Researcher: A phenylalanine sits among the small residues of one helix in our target, a HEPN domain-containing protein from Alphaproteobacteria. The target sequence is: MNTGPSTYPGELATPDQVRRLADEYRKAAHHLLGLGRKGEPLSRAPFRFAAIHAVELYLNAFLLQQGQDAALVRGLQHNLAARTDLALQKGLVLRQRTVAHLHSMATNREYLVMRYGPETTATASQVNRLSATLDEVAAKVTTAILVTN

The starting minibinder is: MKKYKSSGFKTAKELSEQIELYVDSLKNHLSMRSDILTNFKQGFYSWVIDMMEFAGELDLAKEAEAYKKSLQ

How do they meet?

Modeller: That phenylalanine, target F49, touches F40, F44 and W47 on the binder's second helix. From the first helix, binder Y22 rests on target L32, L35 and P46, while S25, L26, H29 and L30 gather around target H31. All structures and binding outcomes here are predicted, not measured.

Researcher: We compare each mutant with the parent, the best design so far. Would S6Q+L26F+F54I be a step backward?

Modeller: Yes, predicted binding worsens. Binder F26 keeps the leucine's partners, target A28, H31 and L32, and I54 settles against target R109 and L112. But the binder shifts, separating its F9, Y22 and F40 from target L42, L35 and L32 respectively. Those losses may outweigh the local gain.

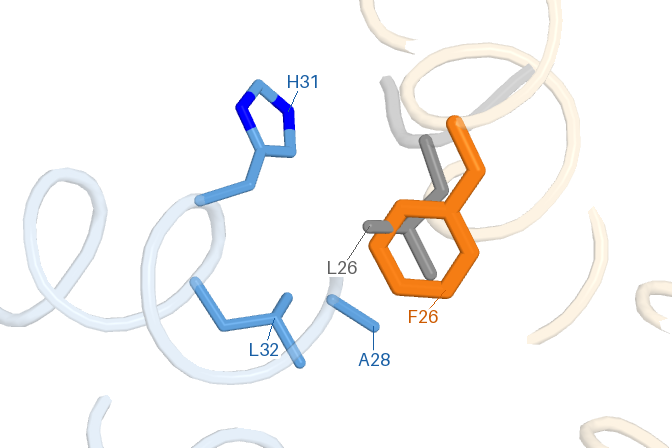
L26F beside target A28, H31 and L32, with the old side chain gray, the new one orange and target residues blue. In every panel, a dashed line is a polar contact in that particular model; some don't hold up in repeat predictions, and the text doesn't count them.

Researcher: Rank S6I+Y22G+F44N against the parent: which binds more strongly?

Modeller: The parent, by a wide predicted margin, and the mutant finds no reliable placement. Glycine removes the ring lying on target L32, L35 and P46, while polar asparagine replaces the one on A45, P46 and F49. Either could deprive this greasy surface of cover.

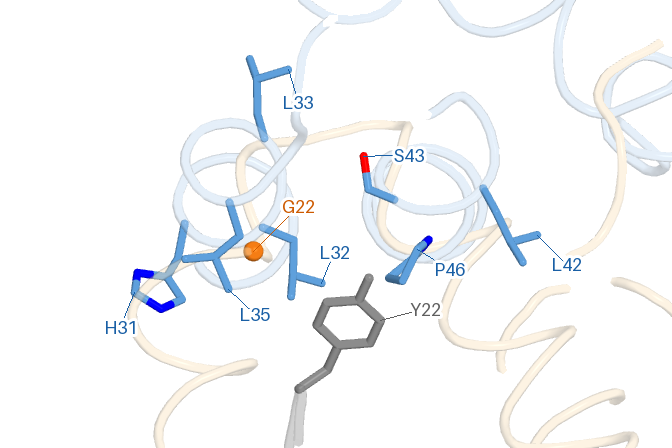
Y22G overlaid on the parent's pose, near target L32, L35 and P46.

Researcher: Does S25A+L30P+W47D weaken binding?

Modeller: Yes, severely in the prediction, with no dependable pose. Alanine cannot make the serine's hydrogen bond to target H31, proline tends to break helices, and aspartate puts charge where tryptophan covers target A45 and F49. Their effects cannot be separated.

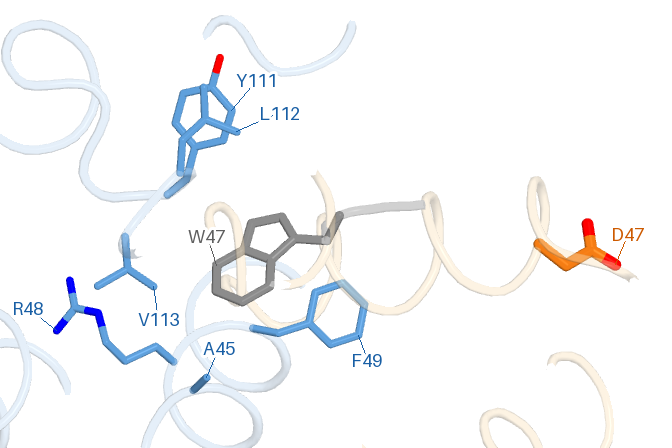
W47D overlaid on the parent's pose, near target A45, R48 and F49.

Researcher: Is M32L+W47V a setback?

Modeller: Yes, a large predicted one. Binder V47 retains target F49 but loses A45, R48 and Y111, and the new loop leucine keeps target E24 but loses A28. The binder moves and gains contacts elsewhere, which apparently cannot replace the broad tryptophan ring.

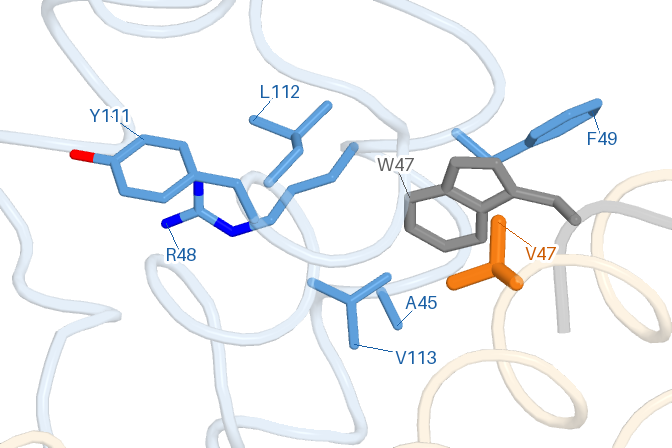
W47V with target A45, R48, F49 and Y111.

Researcher: Which binds more strongly, L21F+N39H+Q42K or the parent?

Modeller: The mutant appears stronger in the prediction and becomes the parent. Binder H39 preserves the asparagine's hydrogen bond to target Y25, and also bonds to and lies against target Y8. Binder F21 only grazes target L35, and K42 has no consistent partner. The pose also adjusts, bringing binder Y4 onto target M114, so no single mutation earns the credit.

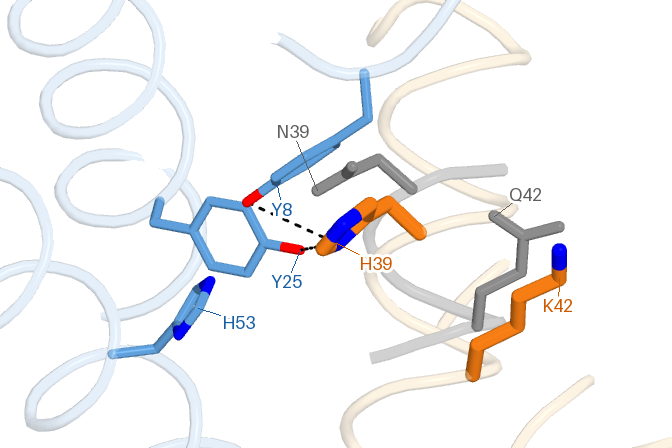
N39H and Q42K with target Y8, Y25 and H53.

Researcher: Does L30F+M32L+D50T loosen the binder's hold?

Modeller: Yes, predicted binding drops sharply and the placement becomes uncertain. Threonine cannot keep the parent's salt bridge from D50 to target R109. Phenylalanine may also crowd target K27 and H31, and branched leucine may fit E24 and A28 less well than flexible methionine.

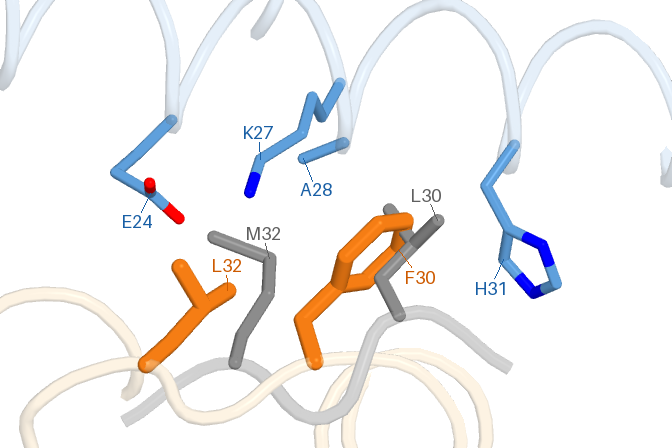
L30F and M32L with target E24, K27, A28 and H31.

Researcher: Would D35S+F44M set us back?

Modeller: Yes, far back, with no trustworthy pose predicted. Binder D35 only brushes the target, whereas F44 sits on target A45, P46 and F49. Losing the ring is the likelier cause, which suggests that hydrophobicity alone is insufficient there.

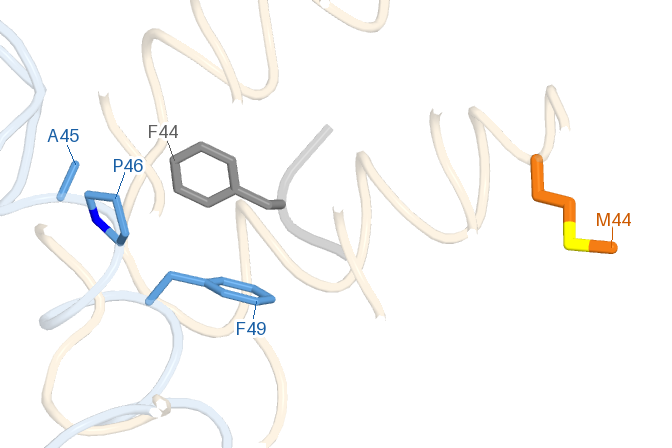
F44M overlaid on the parent's pose, near target A45, P46 and F49.

Researcher: How does I36M+G43K+F44R rank against the parent?

Modeller: The parent is predicted to bind far more strongly, and the mutant has no convincing docking. Long, charged side chains arrive beside target F49, where burying them would probably be costly. The binder also gives up the isoleucine resting on target L21 and E24.

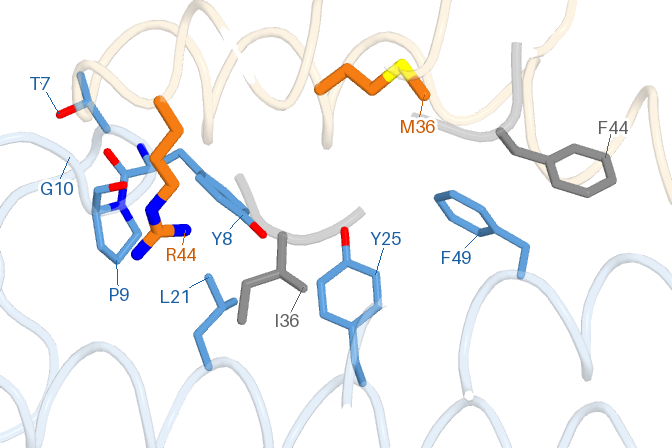
F44R and I36M overlaid on the parent's pose, with target L21, Y25 and F49.

Researcher: Does S6N+Y22I+F40M weaken binding?

Modeller: Yes, the predicted loss is large. Binder I22 holds only target P46, letting go of L32 and L35. In the shifted pose, binder M40 lies on target E24, Y25 and A28, leaving L32 and F49 and losing the backbone hydrogen bond to Y25. Both replacements seem to leave the hydrophobic center less covered.

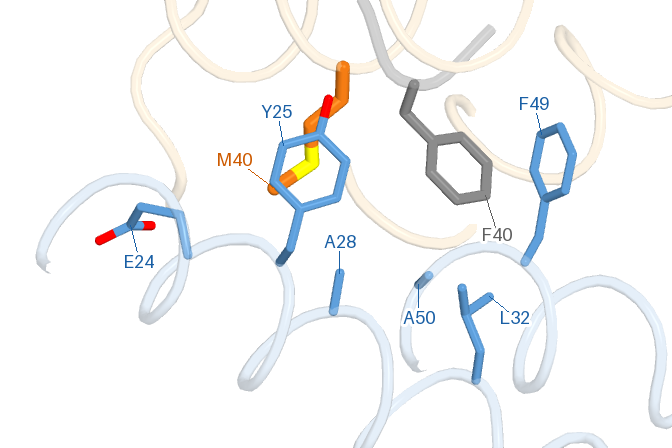
F40M with target E24, Y25, A28, L32 and F49.

Researcher: Would L30P+F44D+W47D be a step backward?

Modeller: Yes, computed binding is far worse, without a credible pose. Aspartates replace rings around target A45 and F49, and would have to shed water to sit there. Proline may additionally distort the helix facing target K27 and H31.

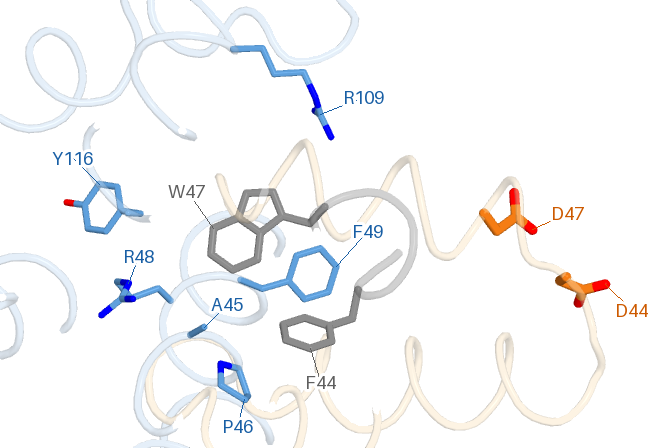
W47D and F44D overlaid on the parent's pose, near target A45, P46, R48 and F49.

Researcher: Between Y22L+M32R+W47F and the parent, which is stronger?

Modeller: The parent, by a long way in the prediction. Binder L22 keeps only target P46, and R32 loses the methionine's contacts with target E24 and A28. Binder F47 still covers target A45 and F49, trading R48 for Y111 as the pose moves. Keeping a ring there does not rescue this combination.

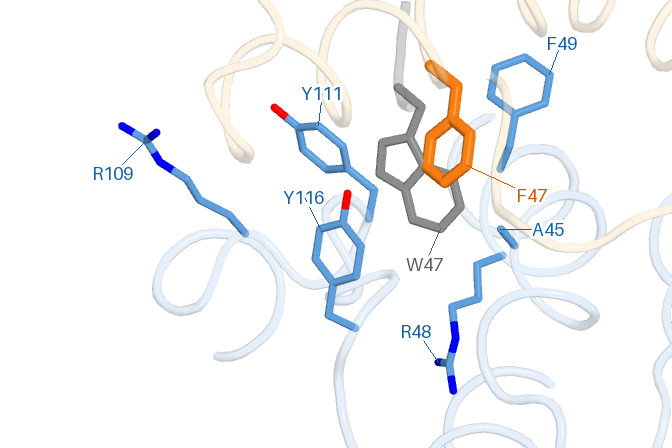
W47F with target A45, R48, F49 and Y111.

Researcher: Does S7E+F9A+Y22E cost binding strength?

Modeller: Yes, it is predicted to. Binder E22 still reaches target L32, L35 and P46, but brings charge to a nonpolar patch. Binder A9 loses target L42, and E7 has no steady partner. The pose shifts, making some new contacts but breaking the salt bridge to target R109.

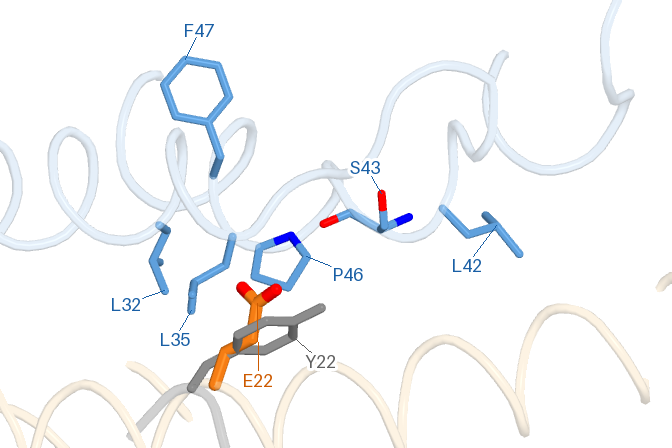
Y22E with target L32, L35 and P46.

Researcher: Is M1Q+V23G+H39N a move in reverse?

Modeller: No, it is a predicted step forward, and all these mutations carry on in the new parent. Binder positions 1 and 23 stay clear of the target. The restored N39 bonds to the backbone of target T7 in place of Y8 and Y25. Binder F40 gains target A50 as the pose shifts, but other contacts disappear. The contacts do not readily explain the gain, though histidine is evidently dispensable at 39.

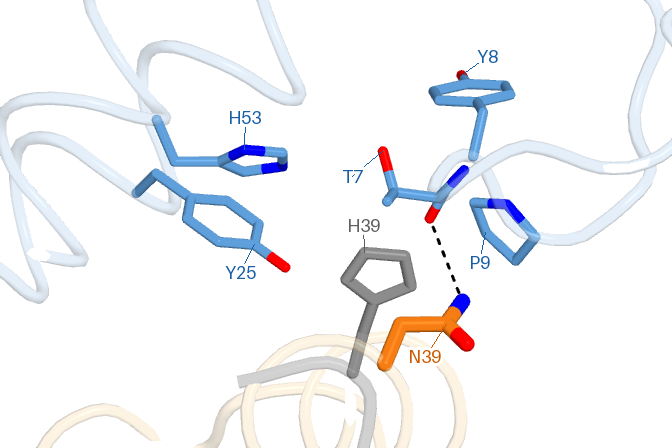
H39N with target T7, Y8 and Y25.

Researcher: Rank K2E+Y22Q+M51Y against that parent.

Modeller: The parent binds far more strongly in the model, and the mutant cannot be placed with confidence. Glutamine offers target L32, L35 and P46 a polar amide in place of a ring. Tyrosine may also be too rigid where methionine fits against target V113 and M114.

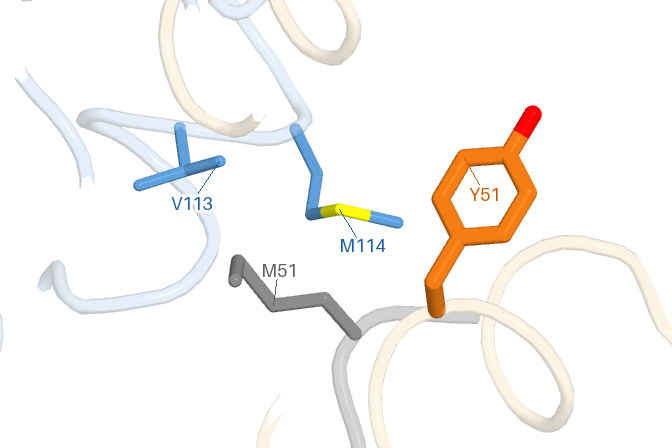
M51Y overlaid on the parent's pose, near target V113 and M114.

Researcher: Does R33F+I36L+F44K weaken binding?

Modeller: Yes, greatly, and the predicted pose is unreliable. Binder R33 has no regular partner to lose, and I36L reshapes a side chain touching target L21. The stronger suspect is lysine replacing the ring on target A45, P46 and F49.

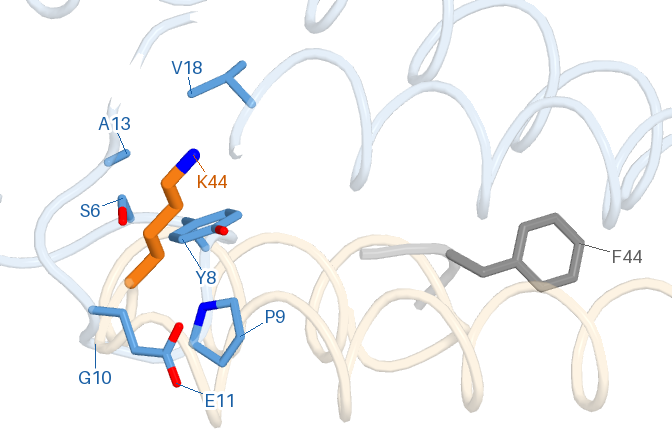
F44K overlaid on the parent's pose, with target Y8, P9 and G10.

Researcher: Would Y4P+E14R+I36G lose ground?

Modeller: Yes, a great deal in the prediction, leaving no settled pose. The mutations remove the tyrosine touching target M114 and the isoleucine touching target L21, and reverse a charge near target L42. Glycine may also loosen the start of the binder's second helix.

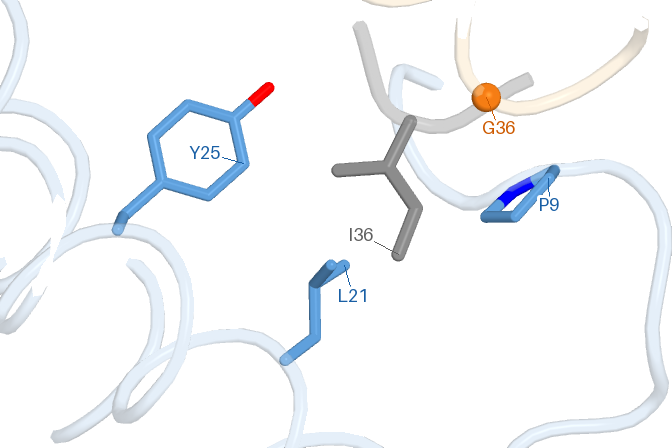
I36G overlaid on the parent's pose, near target P9, L21 and Y25.

Researcher: Which comes out ahead, Q18H+F40M or the parent?

Modeller: The parent is expected to bind far better, and the mutant's position is unresolved. Binder Q18 hydrogen-bonds to the backbone of target L42, which histidine may not reach. Methionine presumably cannot match the way F40 spans target Y25, L32, F49 and A50.

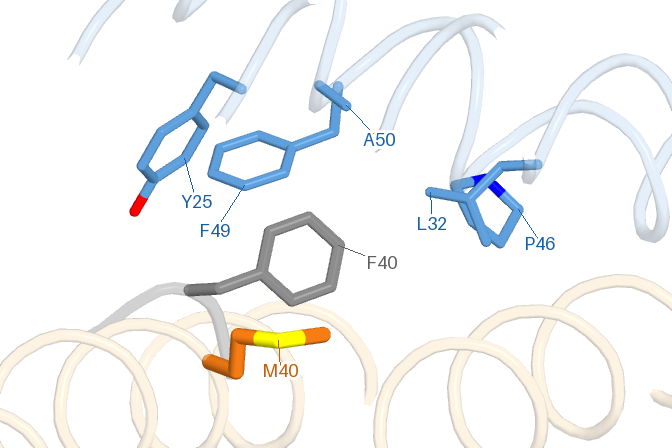
F40M overlaid on the parent's pose, near target Y25, L32, F49 and A50.

Researcher: Does G8D+M51L weaken the interaction?

Modeller: Yes, modelled binding is weaker. Binder L51 keeps target M114 but loses V113, perhaps for lack of reach. Binder D8 merely skims target L42, as glycine does, but the pose moves and neighboring F9 comes off that leucine.

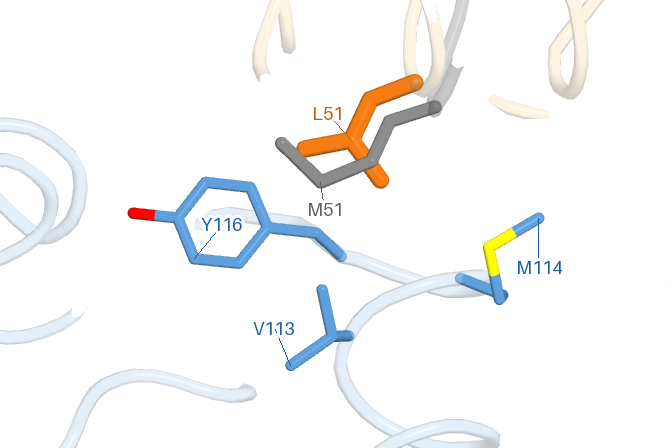
M51L with target V113, M114 and Y116.

Researcher: Would F40W+F44Y be a step backward?

Modeller: No, a predicted step forward, so both mutations stay. Binder W40 retains target Y25, L32 and F49 and the backbone hydrogen bond, exchanging A50 for P46. Binder Y44 keeps target A45, P46 and F49, while I36 gains target Y25. Larger rings plausibly fill this surface better, though neither mutation appears alone.

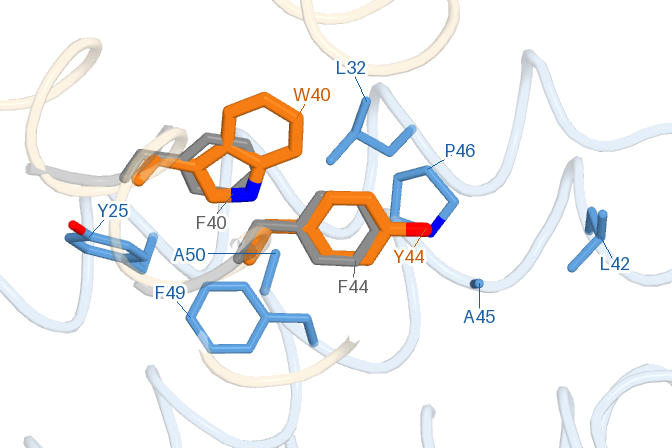
F40W and F44Y with target Y25, L32, A45, P46 and F49.

Researcher: Which design is best overall?

Modeller: That mutant, which differs from the start by M1Q+L21F+V23G+F40W+Q42K+F44Y. It is predicted to bind far better than the starting design, with a confidently modelled interface. Its sequence is: QKKYKSSGFKTAKELSEQIEFYGDSLKNHLSMRSDILTNWKKGYYSWVIDMMEFAGELDLAKEAEAYKKSLQ

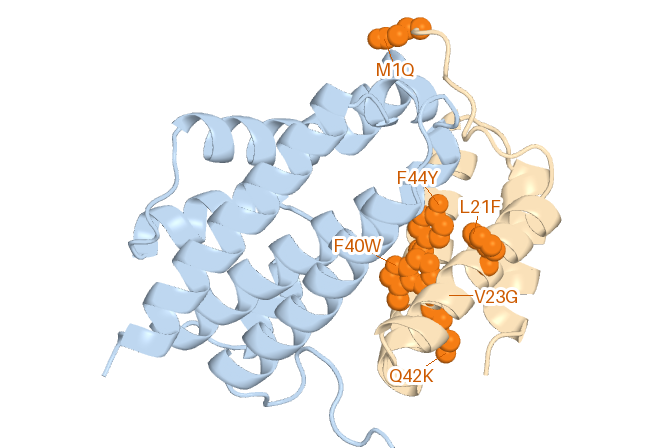
The final complex, with the target pale blue, the binder pale orange and side chains that differ from the start as orange spheres.

Researcher: What does this target want from a binder?

Modeller: The predictions favor broad aromatic side chains over target L32, L35, A45, P46 and F49: tyrosine at binder 22, tryptophan at 40 with tyrosine at 44, and tryptophan at 47. Around them, they favor nonpolar binder residues, with L26 and L30 by target H31, I36 on target L21, F9 on target L42 and flexible M51 on target V113. The best design also keeps polar links from binder Q18 to the target L42 backbone, S25 to target H31, and D50 to target R109.

The predictions argue against small, charged or non-aromatic replacements for the central rings, and against proline in the contacting helix. Because the mutations come in groups, these preferences are inferences, best supported where a pattern recurs, as at binder 22, 40, 44 and 47.